User: What surface of this Pseudomonas copper chaperone does my antibody Fv cover?

Target: MHVIKVIGMSCAHCVSAIEAAVLKVDNRARVEVDLQAGEVRIDSAEVAAPFRAAIEQAGYTVGD

Starting Fv: VH: QVQLVQSGAEVKKPGSSVKVSCKASGGTFRDYNFHWVRQAPGQGLEWMGIILAISLKTYYNQRFKGRVTITADESTSTAYMELSSLRSEDTAVYYCARDGRPFSPNNYIGVWGQGTLVTVSS VL: DIVMTQTPLSLSVTPGQPASISCRSSQSLVNNQGYNLLHWYLQKPGQSPQLLIYEASKRASGVPDRFSGSGSGTDFTLKISRVEAEDVGVYYCMQTLQDPSTFGQGTKLEIK

Predicted starting complex, target first:
């Protein structure tokens, strides 16, 4: 389970963009986007780094 | 070309429910988000909610939460909106609409259905 | 909710003359990537709305170049350089920065 802080998520469009980005890294991943907390939770056997990179490439700032 | 074709006009009694369908063609259904927007006679546009076809998650305008349910069926490329506990002020044209881009945080409504008139009268 | 305010609410224009419609938002529509998530739609009589301008200034496919959008942050403008009879209808601005998406009240354009 990875918990990634993400800045700039304010609408449903952000959710679908992040879901698509995550599923490109691991199409078996389960993803939950919490718009209020500014968090993306990813259940995957892959390490966090490629997910962080994909979310950044989708246009978001990834925090710690 | 992308087309959104909606189900036909309906006349309903107060307290009942209505379910409007929206069949999408000319694209990959699961790649896009679908909105529902209504317009009361002589009035402006009011956003009701959105479904993300990739995950089927829904987000609603709080004014309608509890009465509106949005669903989708990828196998038929069809989105649905159901509005319950109908009142006379729910008389409106109901539009489905699709985002202009797949999977973009920088998105906008790109395509609109023809609209479905729902008349609520006793 | 982000409030979208259009002025004027009604506009009567001689054919061939310019028209200008203002849209103001109650908060900035600039996202973290610097895009203005403000869009313009035209609803012709008896029709569904159609996209004219997205992201403040980008014309949708098939929209004549006499339509232009400008502005940033909270103040946006749609301009029609030479109004034609086919431009009659109601113009709406819409924001997609924050749920719920919201529309302006509409500006009705008529030919006089």
């Amino acid at each position: 389970m990875h918990v990634i802080k993400v800045i700039g998520m304010s609408c449903a469009h952000c959710v679908s963009a992040i879901e698509a980005a995550v599923l490109k890294v691991d199409n078996r991943a389960r993803v939950e986007v919490d718009l209020q907390a500014g968090e993306v939770r990813i259940d995957s056997a892959e390490v966090a780094a490629p997910f962080r990179a994909a979310i950044e490439q989708a246009g978001y700032t990834v925090g710690d | 070309q992308v087309q959104l074709v909606q189900s036909g006009a309906e006349v309903k009694k107060p307290g009942s429910s209505v379910k409007v369908s929206c069949k999408a063609s000319g694209g990959t259904f699961r790649d896009y988000n679908f909105h529902w927007v209504r317009q009361a006679p002589g009035q402006g546009l009011e956003w009701m909610g959105i479904i993300l076809a990739i995950s089927l998650k829904t987000y609603y305008n709080q004014r309608f939460k509890g009465r509106v349910t949005i669903t989708a069926d990828e196998s038929t490329s069809t989105a649905y909106m159901e509005l319950s506990s109908l009142r006379s002020e729910d008389t409106a044209v109901y539009y489905c609409a699709r985002d202009g881009r797949p999977f973009s945080p920088n998105n906008y409504i790109g395509v609109w259905g023809q609209g479905t008139l729902v008349t609520v009268s006793s | 909710d982000i409030v979208m305010t259009q002025t004027p609410l009604s506009l009567s224009v001689t054919p061939g003359q310019p028209a200008s419609i203002s849209c103001r938002s109650s908060q900035s529509l600039v996202n973290n990537q610097g895009y203005n998530l403000l869009h313009w739609y035209l609803q012709k009589p008896g029709q569904s709305p159609q996209l004219l301008i997205y992201e403040a200034s980008k014309r949708a496919s098939g929209v004549p170049d006499r339509f232009s959008g400008s502005g940033s942050g909270t103040d946006f403008t749609l301009k029609i350089s030479r109004v034609e009879a086919e431009d009659v209808g109601v113009y709406y601005c819409m924001q997609t920065l924050q749920d719920p998406s919201t529309f302006g009240q509409g500006t009705k354009l008529e030919i006089k």

Model: It covers the helix running from A12 to L23, the preceding loop with S10 and C11, another loop at G59 and Y60, and a strand at V31 and E32. Every structure and effect here comes from computational prediction, with nothing measured in a lab. Binder residues carry VH or VL, target residues have no prefix, and numbering is sequential along each chain.

User: VL D99 rests against C11 and hydrogen-bonds to the A12 backbone. What would you expect VL D99->N to do to binding strength?

Model: Probably weaken it. Asparagine keeps the C11 contact but loses the hydrogen bond. Backbone NH groups are exposed at the start of a helix, so a negative carboxylate likely suits this spot better than a neutral amide.

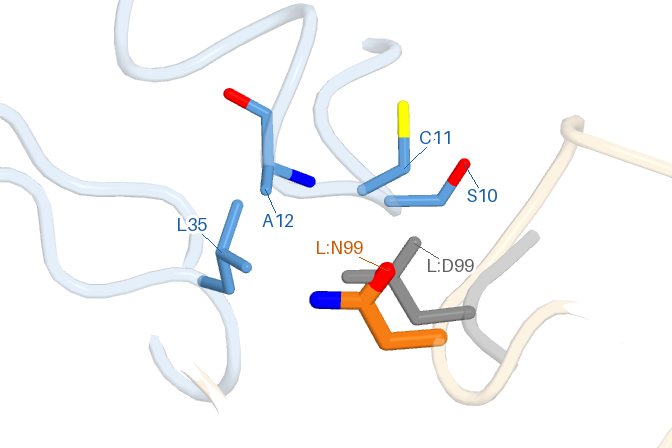
VL D99->N is shown near S10, C11, A12 and L35, with the old side chain gray, the new one orange and target residues blue. Throughout, dashed lines are the polar contacts of just the one model drawn; the discussion ignores those that don't recur across predictions.

User: VH L52 lies against A12, V15 and S16, and the VL L97 backbone hydrogen-bonds to S10. Is VH L52->A/VL L97->T going to bind worse?

Model: Yes, far worse in the prediction, with no reliable placement on the target. Shortening VH L52 may leave a hollow against the helix, though neither substitution is tested alone.

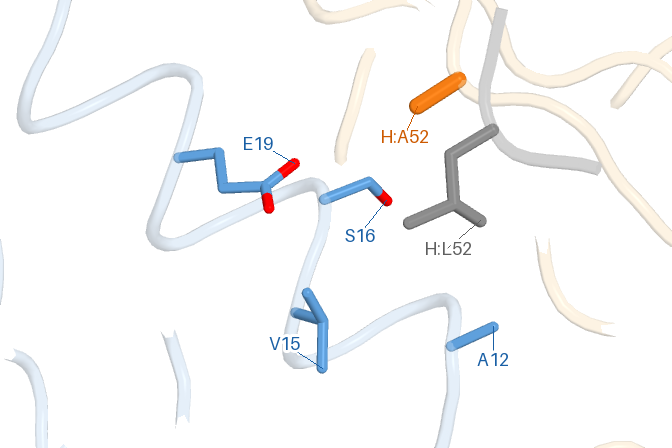
VH L52->A is shown with A12, V15, S16 and E19.

User: VH P105 contacts Y60, and VH N107 contacts H13. Is the binder improved by VH P105->W/VH N107->T?

Model: It appears not; predicted binding worsens. Tryptophan reaches C14, G59 and Y60, and threonine still meets H13, but VH I54 loses E19. The bulky ring may shift the fit, although threonine could share the blame.

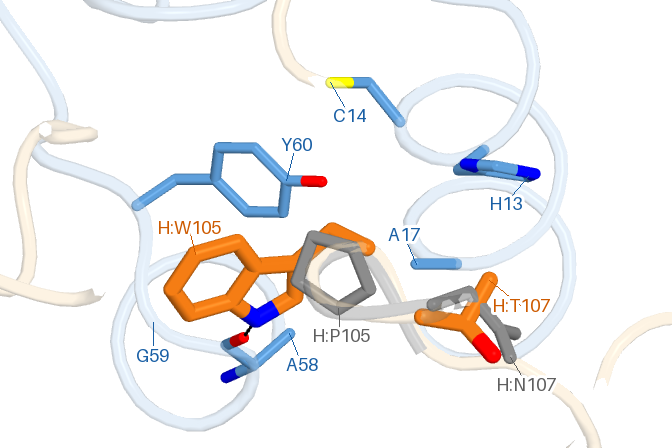
VH P105->W/VH N107->T is shown with H13, C14, G59 and Y60.

User: VH F103 sits against A20, and VL N32 hydrogen-bonds to the I7 backbone. Would VH F103->G/VL N32->D bind less well than the working design?

Model: Yes, less well, as modelled. Glycine only grazes S16 and A17, and aspartate only brushes I7 and G8. Losing the ring's cover over A20, the hydrogen bond, or both could account for it.

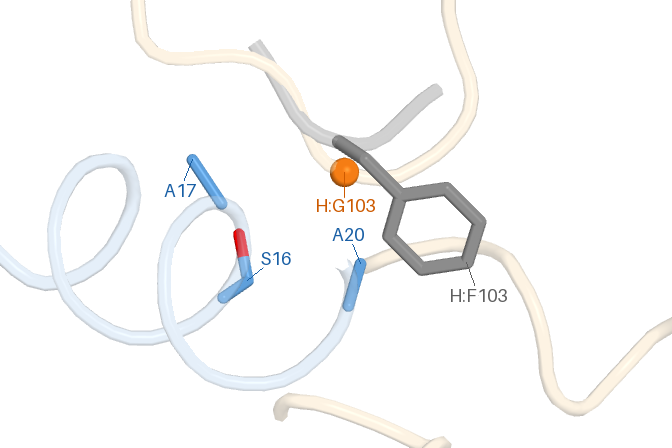
VH F103->G is shown with S16, A17 and A20.

User: VH D31 makes no lasting target contact. Is the effect of VH D31->S on affinity positive, negative or null?

Model: Null, by prediction. Serine also stays clear of the target, which probably explains the tolerance. VH F103 picks up a contact with S16, to no evident benefit, and the substitution is not kept.

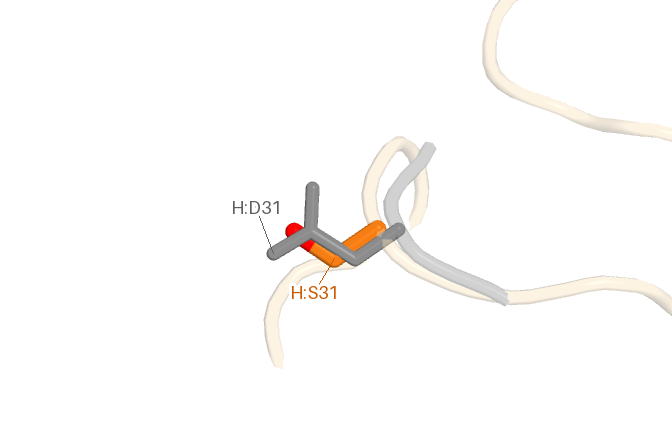
VH D31->S is shown with no target residue close enough to draw.

User: Back at VL D99, with its C11 contact and bond to the A12 backbone, what would you expect from VL D99->V?

Model: Probably weaker binding. Valine only skims S10 and A12. Elsewhere, VH Y59 gains L35, while VH K57 loses its hydrogen bond to the V31 backbone. As with asparagine, the missing bond to A12 is the likely cost.

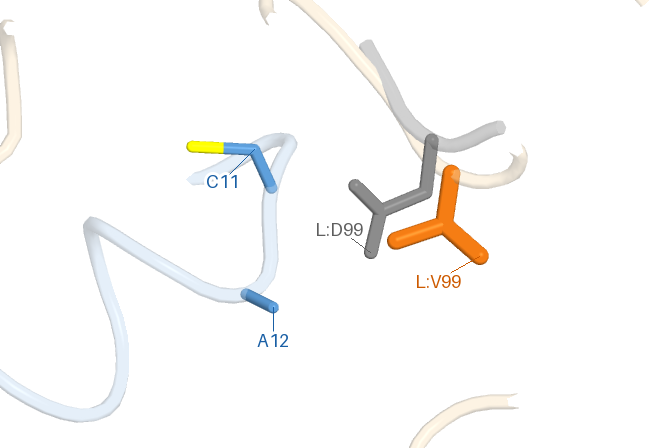
VL D99->V is shown with C11 and A12.

User: VH S55 hydrogen-bonds to E19, and VH Y59 leans on A12 and V15. Is VH S55->N/VH Y59->F going to bind worse?

Model: Yes, it is predicted to. Both new residues keep those interactions, and phenylalanine adds L35. VH D99 gains packing against H13 and VH F103 against S16, while VH I54 loses E19. These contacts do not clearly explain the decline.

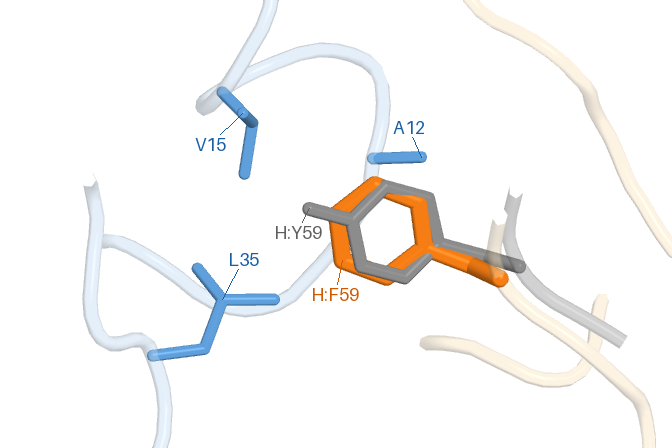
VH Y59->F is shown with A12, V15 and L35.

User: VH S104 only grazes H13 and A17. Is the binder improved by VH S104->I?

Model: It appears not; predicted binding is about the same. Isoleucine touches those residues just as lightly, so its extra nonpolar surface probably goes unused. The starting Fv remains the working design.

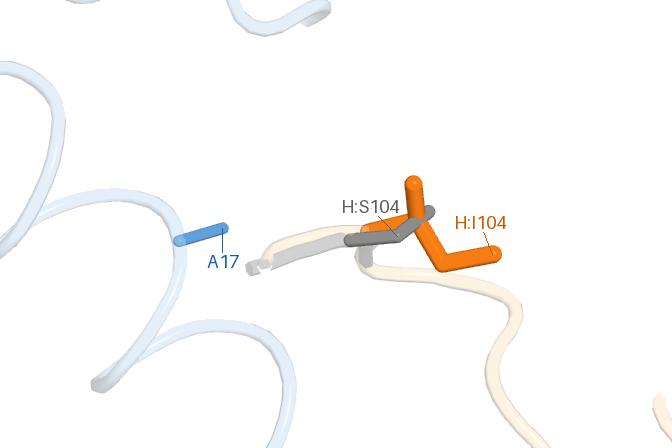
VH S104->I is shown with A17.

User: VH I54 covers E19, A20 and L23, while VL D99 holds C11 and A12. Would VH I54->T/VL D99->I bind less well than the working design?

Model: Yes, far less well by prediction, and no dependable binding arrangement emerges. Isoleucine's side chain cannot hydrogen-bond to A12, echoing the other VL D99 replacements. The smaller, polar threonine may also loosen packing farther along the helix, but its share is unknown.

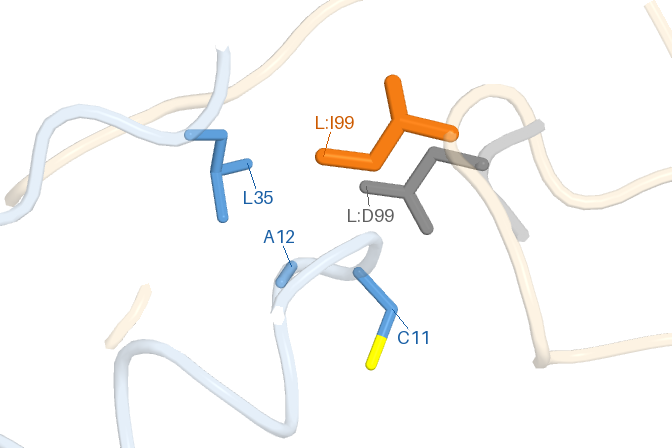
VL D99->I is shown with C11, A12 and L35.

User: VH N33 hydrogen-bonds to S16, and VH D99 to H13. Is the effect of VH N33->D/VH D99->T on affinity positive, negative or null?

Model: Positive, as computed, and this becomes the working design. VH D33 hydrogen-bonds to both H13 and S16 and lies against H13, which VH T99 hardly touches. VH I54 and VH F103 also gain S16. In effect the carboxylate moves, perhaps to a better place for engaging both polar side chains, though neither substitution can be credited alone.

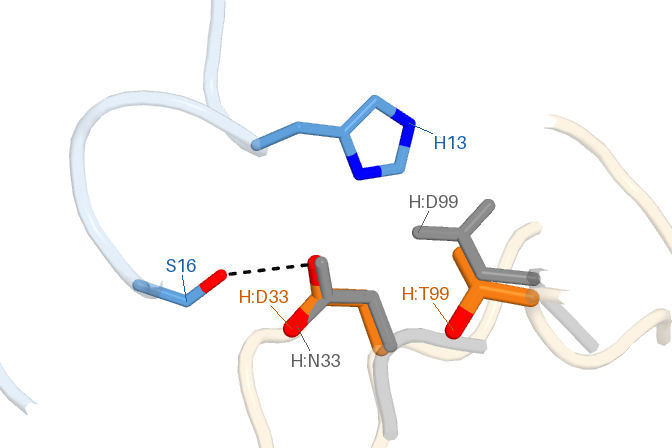
VH N33->D/VH D99->T is shown with H13 and S16.

User: VH I54 now contacts S16, E19, A20 and L23. What would you expect VH I54->L to do to binding, if anything?

Model: Probably nothing. Leucine gives up S16 but keeps the rest, suggesting that a similarly sized nonpolar side chain suffices. The working design keeps isoleucine.

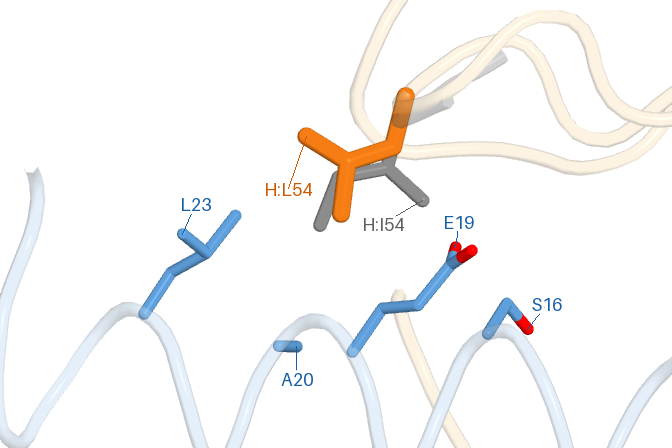
VH I54->L is shown with S16, E19, A20 and L23.

User: With VH I54 on that same patch and VH N107 against H13, is VH I54->L/VH N107->Y going to bind worse?

Model: Yes, worse, in the model. Leucine now meets only E19 and A20, and tyrosine stays against H13. Since leucine alone is neutral, tyrosine or the combination is the likely cause, perhaps because the ring crowds H13.

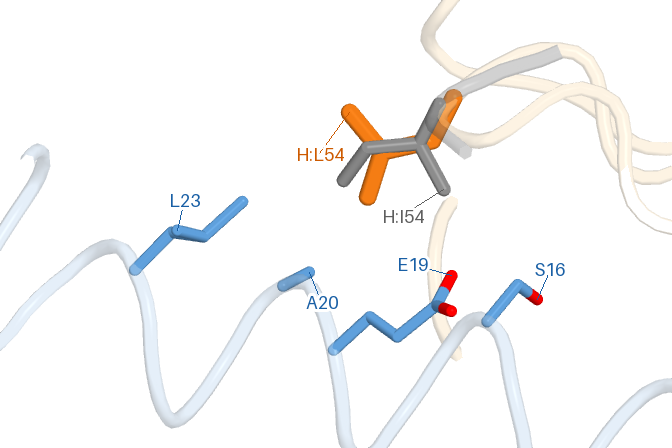
VH I54->L in this paired design is shown with S16, E19, A20 and L23.

User: VH G100 has no consistent target contact, and VL T96 now only brushes C11 and H13. Is the binder improved by VH G100->R/VL T96->S?

Model: It appears not; computed binding hardly changes. Arginine finds no steady partner, and serine brushes the same residues. Both positions seem peripheral here, and neither substitution is carried forward.

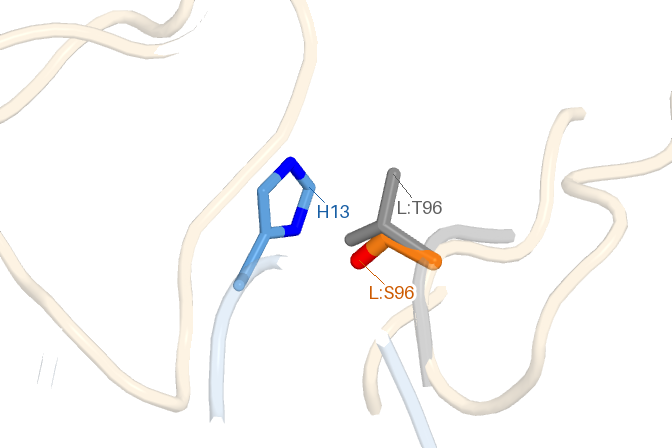
VL T96->S is shown with H13.

User: VH R30 just reaches L23, and VH Y59 rests on A12 and V15. Would VH R30->M/VH Y59->R bind less well than the working design?

Model: Yes, it is expected to bind far less well, and the model cannot place it convincingly. Trading an aromatic ring for a charge on a nonpolar patch is the more plausible cause, but the pairing leaves that unproven.

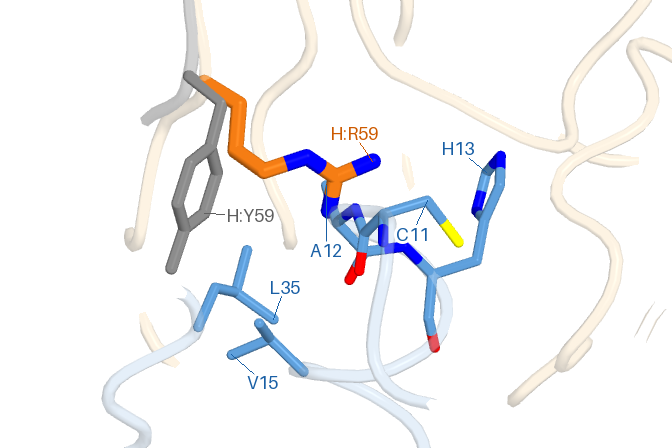
VH Y59->R is laid onto the working design's pose near C11, A12, H13, V15 and L35.

User: In the working design, VH H35 touches H13 and hydrogen-bonds to it. Is the effect of VH H35->S on affinity positive, negative or null?

Model: The predicted effect is positive, so it joins the working design. Serine makes no stable target contact, so contacts alone do not explain the gain. Possibly the smaller side chain gives H13 room to settle against VH D33.

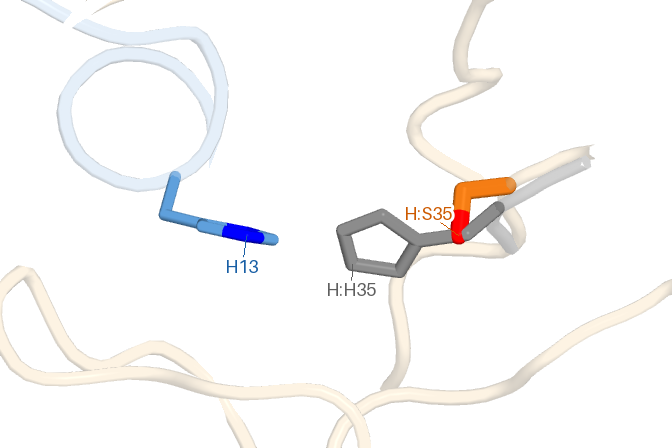
VH H35->S is shown with H13.

User: VH I50 sits against A12. What would you expect VH I50->Y to do to binding strength?

Model: Probably weaken it greatly. No trustworthy bound structure emerges. A12 is already surrounded by VH L52, VH Y59 and VL D99, so there is likely no room for another ring. Isoleucine stays.

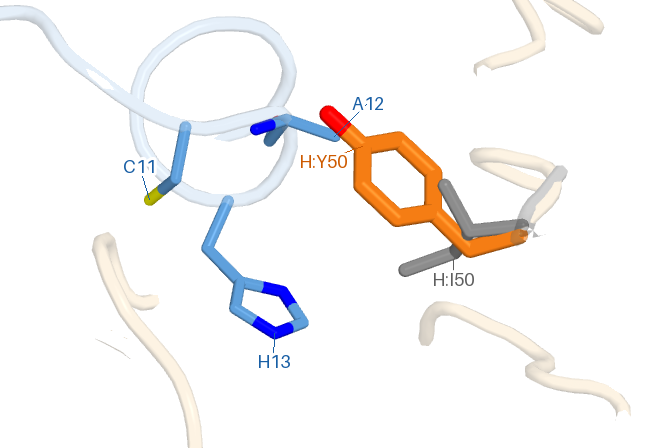
VH I50->Y is laid onto the working design's pose near C11, A12 and H13.

User: Which design comes out best overall?

Model: The one carrying VH N33->D/VH H35->S/VH D99->T. It is predicted to bind far better than the starting Fv, with moderate confidence in the modelled interface.

Its sequence: VH: QVQLVQSGAEVKKPGSSVKVSCKASGGTFRDYDFSWVRQAPGQGLEWMGIILAISLKTYYNQRFKGRVTITADESTSTAYMELSSLRSEDTAVYYCARTGRPFSPNNYIGVWGQGTLVTVSS VL: DIVMTQTPLSLSVTPGQPASISCRSSQSLVNNQGYNLLHWYLQKPGQSPQLLIYEASKRASGVPDRFSGSGSGTDFTLKISRVEAEDVGVYYCMQTLQDPSTFGQGTKLEIK

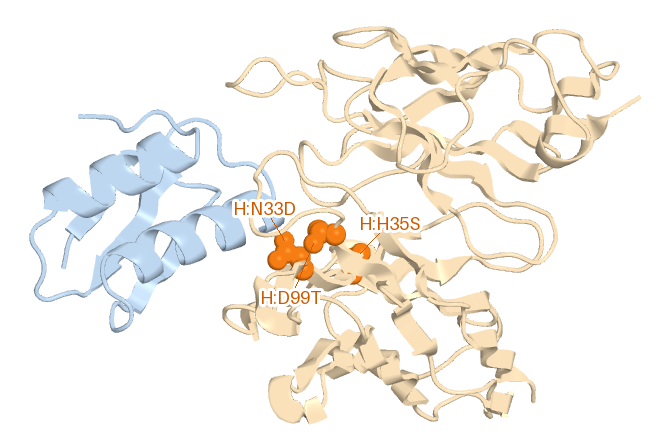
The whole complex is shown with the target pale blue, the binder pale orange and the side chains of VH D33, VH S35 and VH T99 as orange spheres.

User: What does this target want from a binder?

Model: The predictions favor an aspartate at VL 99 for the A12 backbone, and another at VH 33 for H13 and S16, accompanied by threonine at VH 99 and a small serine at VH 35.

They also favor closely fitted nonpolar cover along the helix: aliphatic VH I50 and VH L52 and aromatic VH Y59 around A12, isoleucine or leucine at VH 54 toward L23, and VH F103 over A20. Around that core, the best design keeps a hydrogen bond from VH S55 and a salt bridge from VH K57 to E19, VH P105 on Y60, VH N107 on H13, and the VL L97 backbone bonded to S10.

They disfavor removing the VL D99 carboxylate or putting tyrosine at VH 50. Paired substitutions suggest, less certainly, avoiding shrinking VH L52 or VH F103, placing a positive charge at VH 59, or adding large rings at VH 105 and VH 107. Fit appears to matter more than added contacts, since designs can gain them and still lose predicted affinity.